Interviewer: The target is a putative translation initiation inhibitor of the yjgF family: MSTIQRIQTGPRMSKIVIHSGVVYLSGQTASGGEFASGNITEQTQAVLAKIDNLLAEAGSDKTRILSTTIYLKTMEDFATMNVAWESWINPEHTPARATVQALMASPDLRVEMSVVAACD

The starting antibody Fv, with each chain numbered sequentially, is: VH: QVQLQESGPGLVKPSQTLSLTCSFSGFSEDIDYDLFGWIRQPSGKGLEWLAHITFMDITTYNPSLKSRLTISKDTSKNQVSLKITSVTAADTAVYFCARSYYSGLTLDSWGQGTLVTVSS VL: DIQMTQSTSSLSASVGDRVTITCRASQSIIKFLNWYQQKPGKAVKLLIYWASKLQSGVPSRFSGSGSGTDYTLTISSLQQEDFATYFCQQVFDSSITFGQGTKLEIK

Computed backbone of the complex, before any changes:
């Protein structure tokens, strides 16, 4: 099927785009939630929960993630972010992952994740 | 059979720089995921985390000591080093190095420790 | 910084006893807590990670439990080799703090 599906579409992006059995999620942050100003662990857990929900809506799950790019406000959070990640990820199904430092739109945001997964 | 061994000067005069080395061997895992840390314990007291360094040379320091600490790694020699500048009697302690296979700060291997005394 | 408090600095017990050691965090750490055993002259040993997961090679008489701010290490039937000092460690934030230790002594 070469049709492109878009889910949760807004004026400048869709949170989910599906094409040819591949799911592309928009960048996920803790923004708009209880932990938007939380520490790195609280924000990482909030981001991972959003990823779980979006993947499920796309007919996918975390064991089918192909690629994850993680953006951190400071690399000093790297090991602590990994504690939350490793408590969540299935070690038999780890994605291709990159982690880099980046300034985000809001000064309170400490982490953002971009996820690509397989579906259907 | 992971082995970690601390090496240090034993005795250091106040105001000098304390240099410590940790040699590691016997890892069967890919060390590209290893995190190494330094922890100290003054006589009869608790453990104090000092610093850690990842395989990608990402460093994190105890904020209260950060201005005096430098952690580094030499992969060609399988060594991790710690420097503490401007030492005082308060820096007298047993110094441990430790490893986490997960970069998540679960310290699964420790050295036996090396005593450093700052003479007054 | 997250403060880790082990309110009991020393605890006396006999071989065969069930022993519980407690650790309290100054805020919720959502089970991001490890337990370590320290004996004089020996390397520190990891016992429990993520509050309740038993490290490989650690006897099953050791167990961990707790959530939020309150965590416990339990030794179900104390053995001679278990007399040691026990530390908790939080890994919930980058400050990484240890409890001050609980020394488990004979009798």
């Amino acid at each position: 099927m070469s049709t492109i599906q878009r889910i949760q579409t807004g004026p400048r992006m869709s949170k989910i785009v599906i094409h040819s059995g591949v799911v592309y999620l928009s960048g996920q942050t803790a923004s708009g939630g209880e932990f938007a100003s939380g520490n790195i662990t609280e924000q990482t857990q909030a981001v991972l929960a959003k990823i779980d929900n979006l993947l499920a809506e796309a007919g996918s799950d975390k064991t089918r993630i192909l690629s994850t790019t993680i953006y951190l406000k400071t690399m000093e959070d790297f090991a602590t972010m990994n504690v939350a990640w490793e408590s969540w990820i299935n070690p038999e199904h780890t994605p291709a992952r990159a982690t880099v430092q980046a300034l985000m739109a809001s000064p309170d945001l400490r982490v953002e994740m971009s996820v690509v997964a397989a579906c259907d | 059979q992971v082995q970690l061994q601390e090496s240090g000067p034993g005795l250091v005069k106040p105001s000098q720089t304390l240099s410590l080395t940790c040699s590691f061997s016997g890892f069967s895992e890919d060390i590209d995921y290893d995190l190494f840390g330094w922890i100290r314990q003054p006589s009869g007291k608790g453990l104090e985390w000092l610093a850690h360094i990842t395989f990608m040379d990402i460093t994190t320091y105890n904020p209260s000591l950060k201005s005096r600490l430098t952690i580094s790694k030499d992969t060609s020699k399988n060594q991790v080093s710690l420097k503490i500048t401007s030492v005082t009697a308060a820096d007298t302690a047993v110094y441990f190095c430790a490893r986490s296979y997960y970069s998540g700060l679960t310290l699964d291997s420790w050295g036996q420790g090396t005593l450093v005394t700052v003479s007054s | 910084d997250i403060q880790m408090t082990q309110s009991t600095s020393s605890l006396s017990a006999s071989v065969g006893d069930r022993v519980t050691i407690t650790c309290r965090a100054s805020q919720s750490i959502i089970k991001f807590l490890n337990w370590y055993q320290q004996k004089p002259g020996k390397a520190v040993k990891l016992l429990i990670y993520w509050a309740s997961k038993l490290q490989s090679g650690v006897p099953s008489r050791f167990s961990g439990s707790g959530s939020g701010t309150d965590y416990t290490l339990t030794i179900s039937s104390l053995q001679q080799e278990d007399f040691a000092t026990y530390f908790c460690q939080q890994v919930f934030d980058s400050s990484i703090t240890f409890g001050q230790g609980t020394k488990l002594e004979i009798k």

Designer: Every structure and binding outcome here is computed, and none is measured.

Interviewer: The first design makes the change heavy-chain T54F in CDR-H2, where threonine rests against target F78. What is the predicted consequence for target engagement?

Designer: Probably stronger engagement, so this becomes the current lead. Phenylalanine keeps the contact with target F78 and also reaches A79. Its ring likely covers this nonpolar patch better than a small, partly polar threonine can.

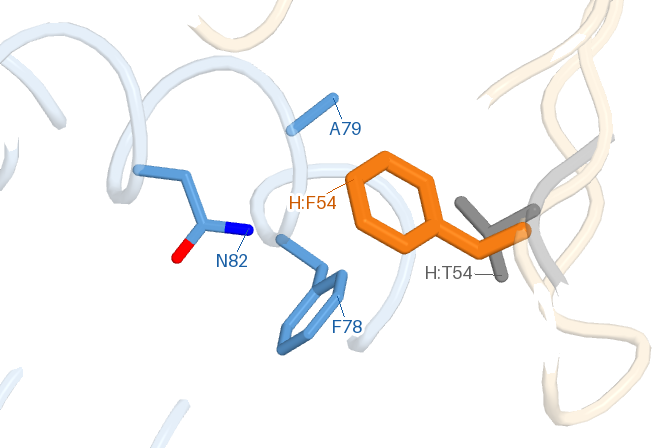
Heavy-chain T54F beside target F78, A79 and N82, with the old side chain gray, the new one orange and target residues blue. Each close-up shows one of several predicted models, with close polar atoms joined by dashes; only those that persist from model to model count as bonds in the text.

Interviewer: In CDR-H3, the backbone of heavy-chain S103 hydrogen-bonds to target E86. Is S103G predicted to improve on the current lead?

Designer: No, it is a large step backward, and no reliable bound arrangement emerges. Glycine retains the backbone groups needed for that bond, so the trouble may be extra flexibility in this version of the loop.

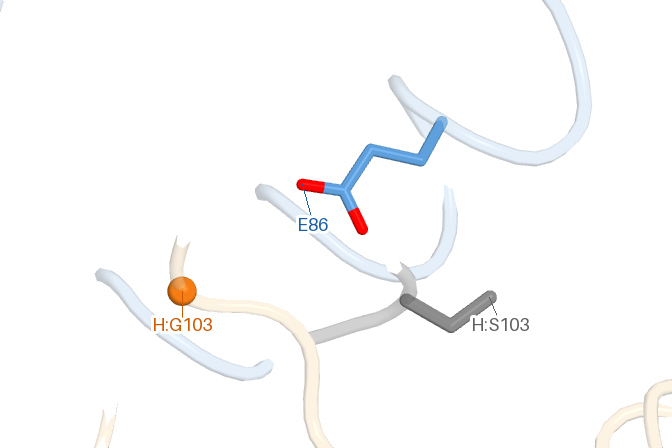
Heavy-chain S103G near target E86, with the variant laid onto the earlier design's pose.

Interviewer: Light-chain F32, in CDR-L1, lies against target T41, Q45, V83 and A84. Is binding expected to be weaker or stronger with F32W?

Designer: Weaker. Tryptophan keeps target T41 and V83 and reaches S87, but gives up Q45 and A84. Light-chain V91 also loses its contact with target V83, suggesting that the larger ring disturbs the surrounding fit.

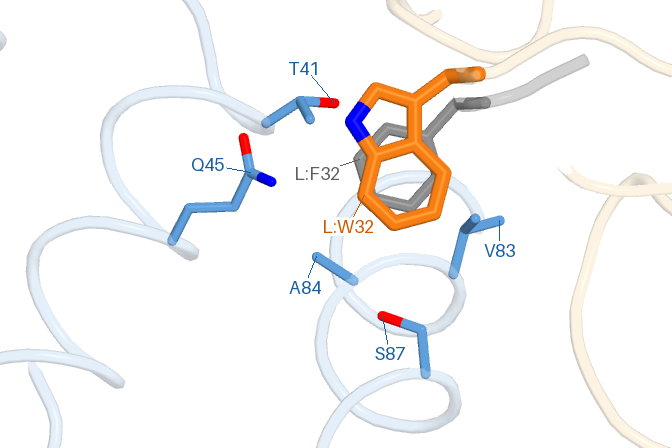
Light-chain F32W among target T41, Q45, V83, A84 and S87.

Interviewer: Light-chain D93, in CDR-L3, only grazes target N39 and T80. Is D93Y a help, a hindrance or neither?

Designer: A major hindrance in the prediction, leaving the antibody's placement uncertain. The faint original contacts don't explain so large an effect, though a bulky tyrosine may be hard for this loop to accommodate.

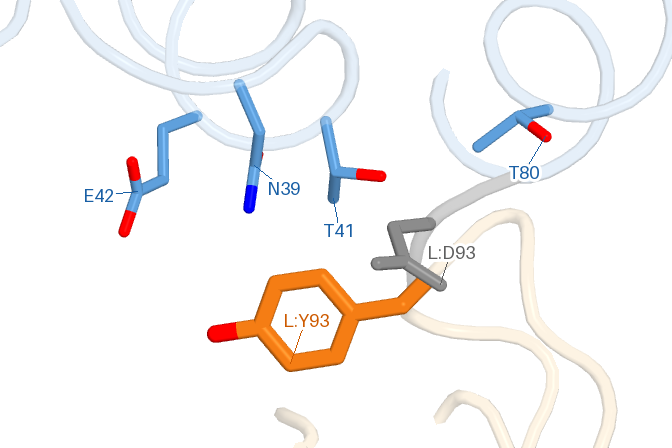
Light-chain D93Y near target N39, T41, E42 and T80.

Interviewer: Heavy-chain T60, in CDR-H2, sits against target E76. What do you predict for engagement with T60V?

Designer: Probably weaker engagement. Valine still touches target E76, but the salt bridge between that glutamate and heavy-chain K66 disappears. Heavy-chain F54 loses target A79, heavy-chain I58 trades target F78 for E76, and heavy-chain F55 picks up target M75 and F78. Replacing a hydroxyl with a methyl beside a charged pair may shift the whole patch, and the added contacts apparently don't compensate.

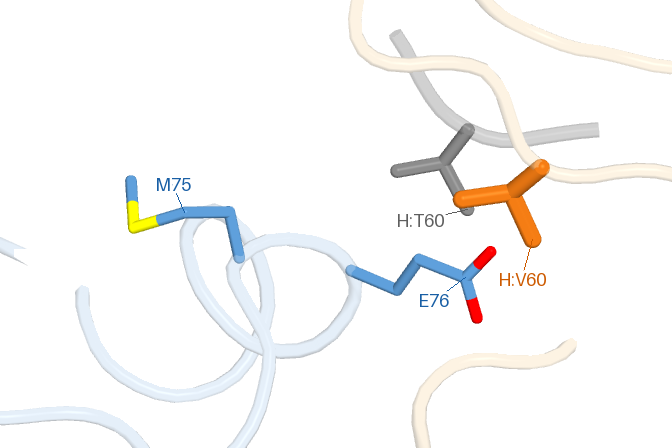
Heavy-chain T60V beside target M75 and E76.

Interviewer: The next design combines light-chain W50Q and D93K. The CDR-L2 tryptophan lies against target E86 and S87, while the aspartate brushes target N39 and T80. Is the pair a predicted improvement?

Designer: No, a big step backward, with no dependable model of the complex. Losing a broad aromatic surface could matter, as could reversing the charge in CDR-L3, but this design cannot separate the two.

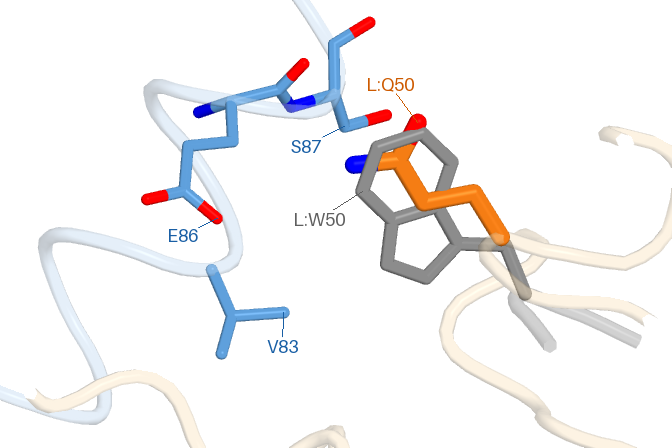
Light-chain W50Q near target V83, E86 and S87.

Interviewer: Light-chain S94, in CDR-L3, hydrogen-bonds to target D77 and T80. Weaker or stronger with S94Y?

Designer: Weaker, as modelled. The bond to target D77 goes, and tyrosine bonds to target T80 through backbone, while light-chain I30 gains contact with target Q45. Tyrosine has a hydroxyl too, but probably holds it too far out to stand in for serine's.

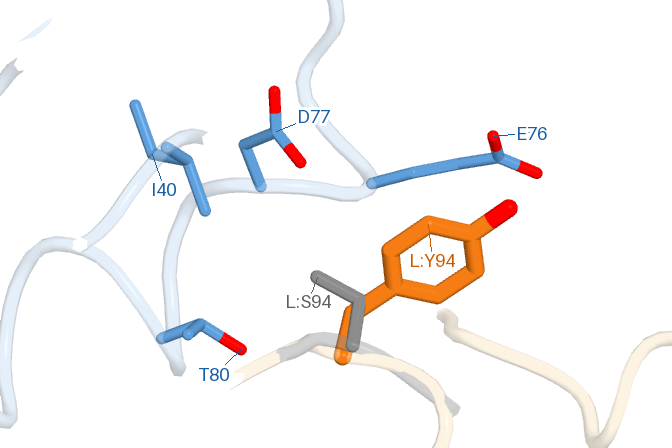
Light-chain S94Y among target I40, E76, D77 and T80.

Interviewer: What is your verdict on light-chain F32L, replacing the ring that meets target T41, Q45, V83 and A84: help, hindrance or neither?

Designer: A predicted hindrance. Leucine holds on to target V83 alone. Since tryptophan also falls short, this site seems to need phenylalanine's particular size and flat shape as well as its hydrophobicity.

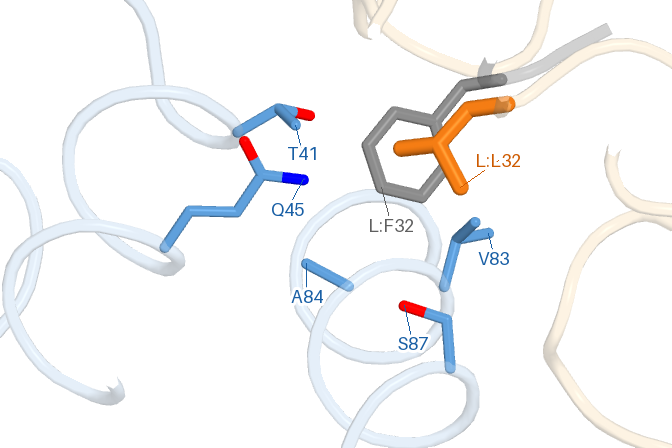
Light-chain F32L among target T41, Q45, V83, A84 and S87.

Interviewer: Heavy-chain I58, in CDR-H2, nestles against target M75 and F78. How is I58F expected to affect engagement?

Designer: It probably weakens it. The new ring touches target M75 but misses F78, and heavy-chain F54 loses target A79. Compact, branched isoleucine likely fits better in a space already bordered by aromatic rings.

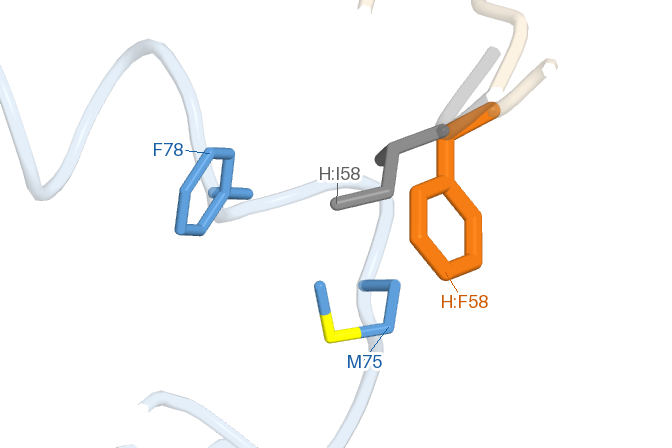
Heavy-chain I58F beside target M75 and F78.

Interviewer: Now light-chain F32L comes with light-chain D93S. The phenylalanine contacts target T41, Q45, V83 and A84, and the aspartate skims target N39 and T80. Is this predicted to beat the current lead?

Designer: No, it is a step backward, so the lead still carries only heavy-chain T54F. Leucine again keeps just target V83, and serine makes only faint contact with target T80. The leucine is unfavorable by itself, and adding serine doesn't rescue it.

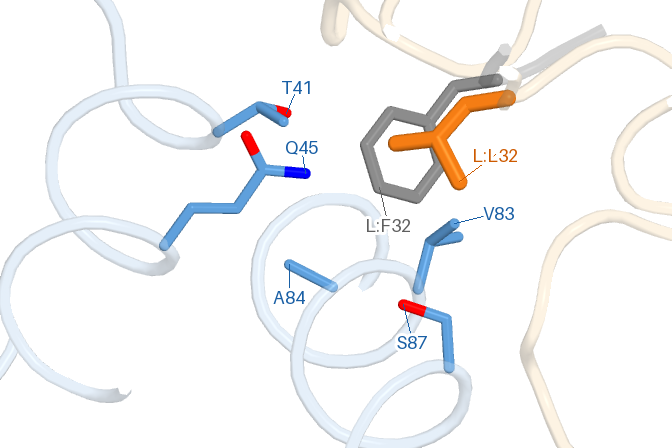
Light-chain F32L in the paired design, with target T41, Q45, V83, A84 and S87.

Interviewer: Heavy-chain Y102, in CDR-H3, has marginal contact with target E86, as does light-chain I30, in CDR-L1, with target Q45. Weaker or stronger with Y102G and I30T together?

Designer: Stronger in the prediction, and both changes join the current lead. Light-chain T30 hydrogen-bonds to target Q45, while heavy-chain G102 has no consistent contact with the target. Heavy-chain T60 gains a hydrogen bond to the backbone of target E76, although light-chain F32 and F92 lose target Q45 and N39, respectively. A hydroxyl suits glutamine's amide, and removing the tyrosine may let CDR-H3 settle, but neither change can be credited alone.

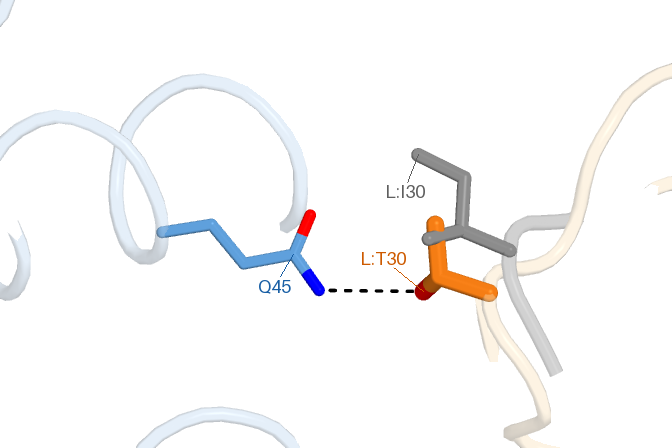
Light-chain I30T beside target Q45.

Interviewer: In this lead, light-chain D93 lightly brushes target N39, T41 and T80. Does D93H help, hinder or do neither?

Designer: Neither, really: predicted binding is about the same, and aspartate stays. Histidine grazes target N39 and T80, and a backbone hydrogen bond appears between heavy-chain S103 and target E86. The negative charge seems dispensable here, at least in this lead.

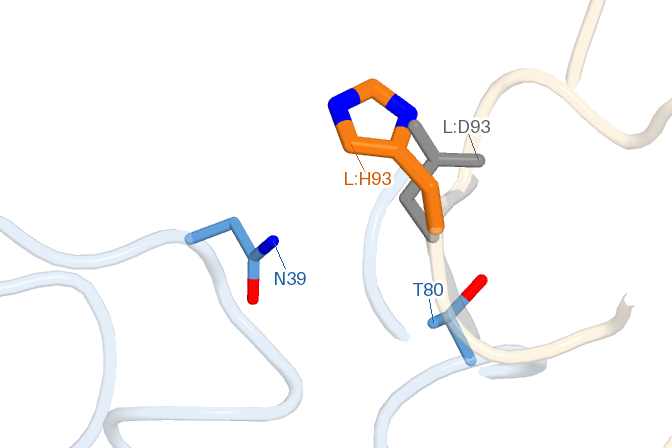
Light-chain D93H near target N39 and T80.

Interviewer: Light-chain S94 still hydrogen-bonds to target D77 and T80. What consequence do you predict for S94T?

Designer: Probably stronger engagement, making this the current lead. Threonine bonds to the same partners, so the contacts alone don't explain the gain. Unlike tyrosine, it keeps the hydroxyl close to the backbone, and its methyl group may steady that hydroxyl in a useful orientation.

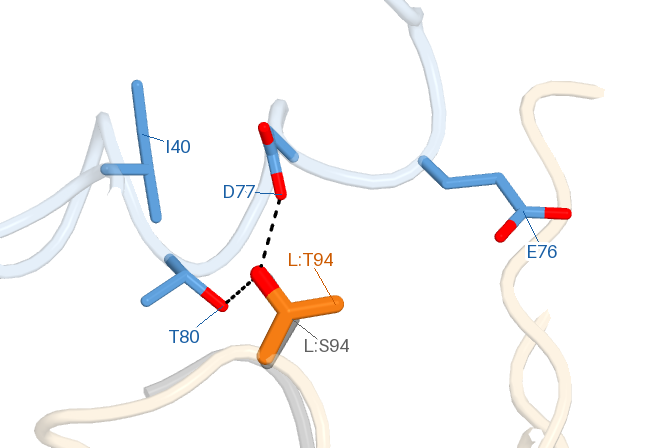
Light-chain S94T among target I40, E76, D77 and T80.

Interviewer: Heavy-chain S103 now only skims target E86. Is S103G a predicted improvement on this lead?

Designer: No, roughly equal, so serine stays. Glycine skims target E86 too. The same change is very costly in the earlier lead, where this position hydrogen-bonds to the glutamate. Here the backbone of heavy-chain G104 makes that bond and heavy-chain Y102 has become glycine, so the loop may depend less on the serine.

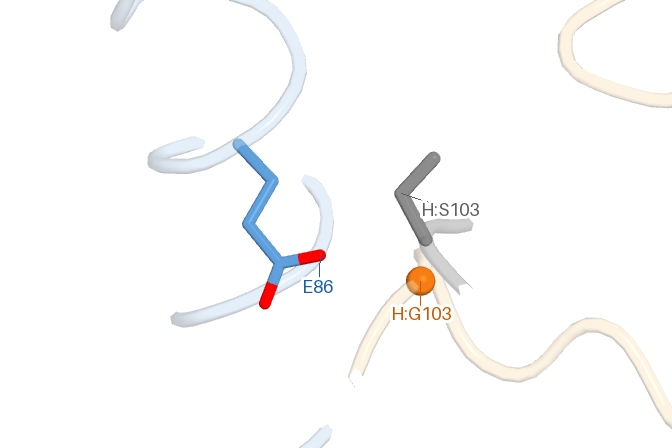
Heavy-chain S103G beside target E86.

Interviewer: Light-chain W50 lies across target V83, E86 and S87. Weaker or stronger with W50D?

Designer: Much weaker, by prediction. Aspartate makes no lasting contact with the target, and heavy-chain G104 loses its backbone bond to target E86. The change removes a broad ring and puts a negative charge near that glutamate, and both probably hurt.

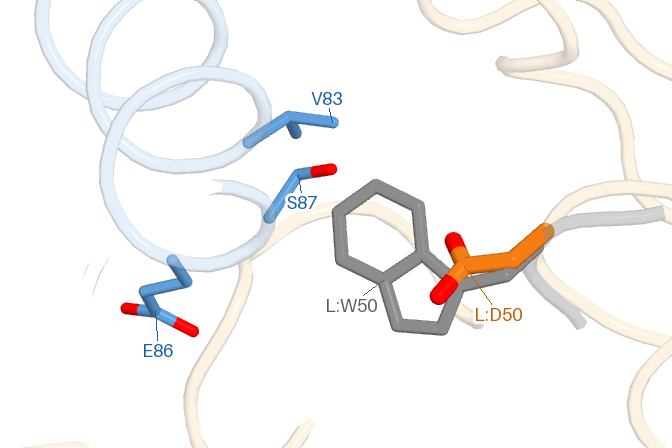
Light-chain W50D near target V83, E86 and S87.

Interviewer: Light-chain V91, in CDR-L3, touches target V83. What is your verdict on V91I: help, hindrance or neither?

Designer: Neither, as computed, so valine stays. Isoleucine also touches target V83, and its extra carbon seems to fit without adding anything useful.

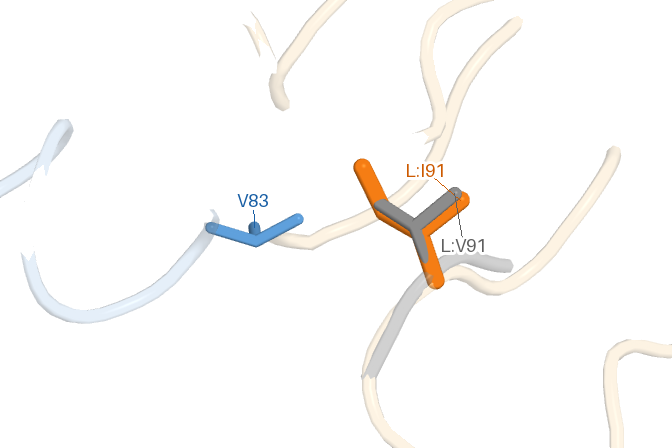
Light-chain V91I beside target V83.

Interviewer: Which design comes out best overall?

Designer: The one carrying heavy-chain T54F and Y102G with light-chain I30T and S94T. It is predicted to bind far better than the starting antibody, and its interface is modelled with confidence. Its sequence is: VH: QVQLQESGPGLVKPSQTLSLTCSFSGFSEDIDYDLFGWIRQPSGKGLEWLAHIFFMDITTYNPSLKSRLTISKDTSKNQVSLKITSVTAADTAVYFCARSYGSGLTLDSWGQGTLVTVSS VL: DIQMTQSTSSLSASVGDRVTITCRASQSITKFLNWYQQKPGKAVKLLIYWASKLQSGVPSRFSGSGSGTDYTLTISSLQQEDFATYFCQQVFDTSITFGQGTKLEIK

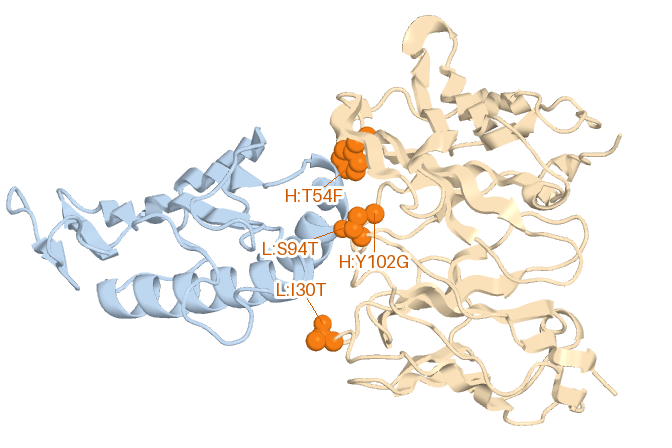
The whole final complex, with the target pale blue, the binder pale orange and the side chains that differ from the start as orange spheres.

Interviewer: What does this target want from a binder?

Designer: The predictions favor closely fitted nonpolar side chains on a mostly helical surface. Around target M75 and F78, that means aromatic heavy-chain F54 and branched heavy-chain I58. Around target V83, it means the rings of light-chain F32 and W50, supported by heavy-chain L105 and a valine or isoleucine at light-chain position 91. Light-chain F92 extends the contact to target T41 and E42.

For the polar residues, the favored design uses short hydroxyl side chains: light-chain T94 for target D77 and T80, heavy-chain T60 for target E76, and light-chain T30 for target Q45, though that threonine is never assessed alone. It also keeps the salt bridge from heavy-chain framework residue K66 to target E76, and a CDR-H3 backbone bond to target E86.

The predictions argue against resizing light-chain F32, putting an acid in place of light-chain W50, or removing the hydroxyl of heavy-chain T60. They also disfavor phenylalanine at heavy-chain position 58 and tyrosine at light-chain positions 93 and 94. Extra bulk seems useful only where it preserves the contacts already there.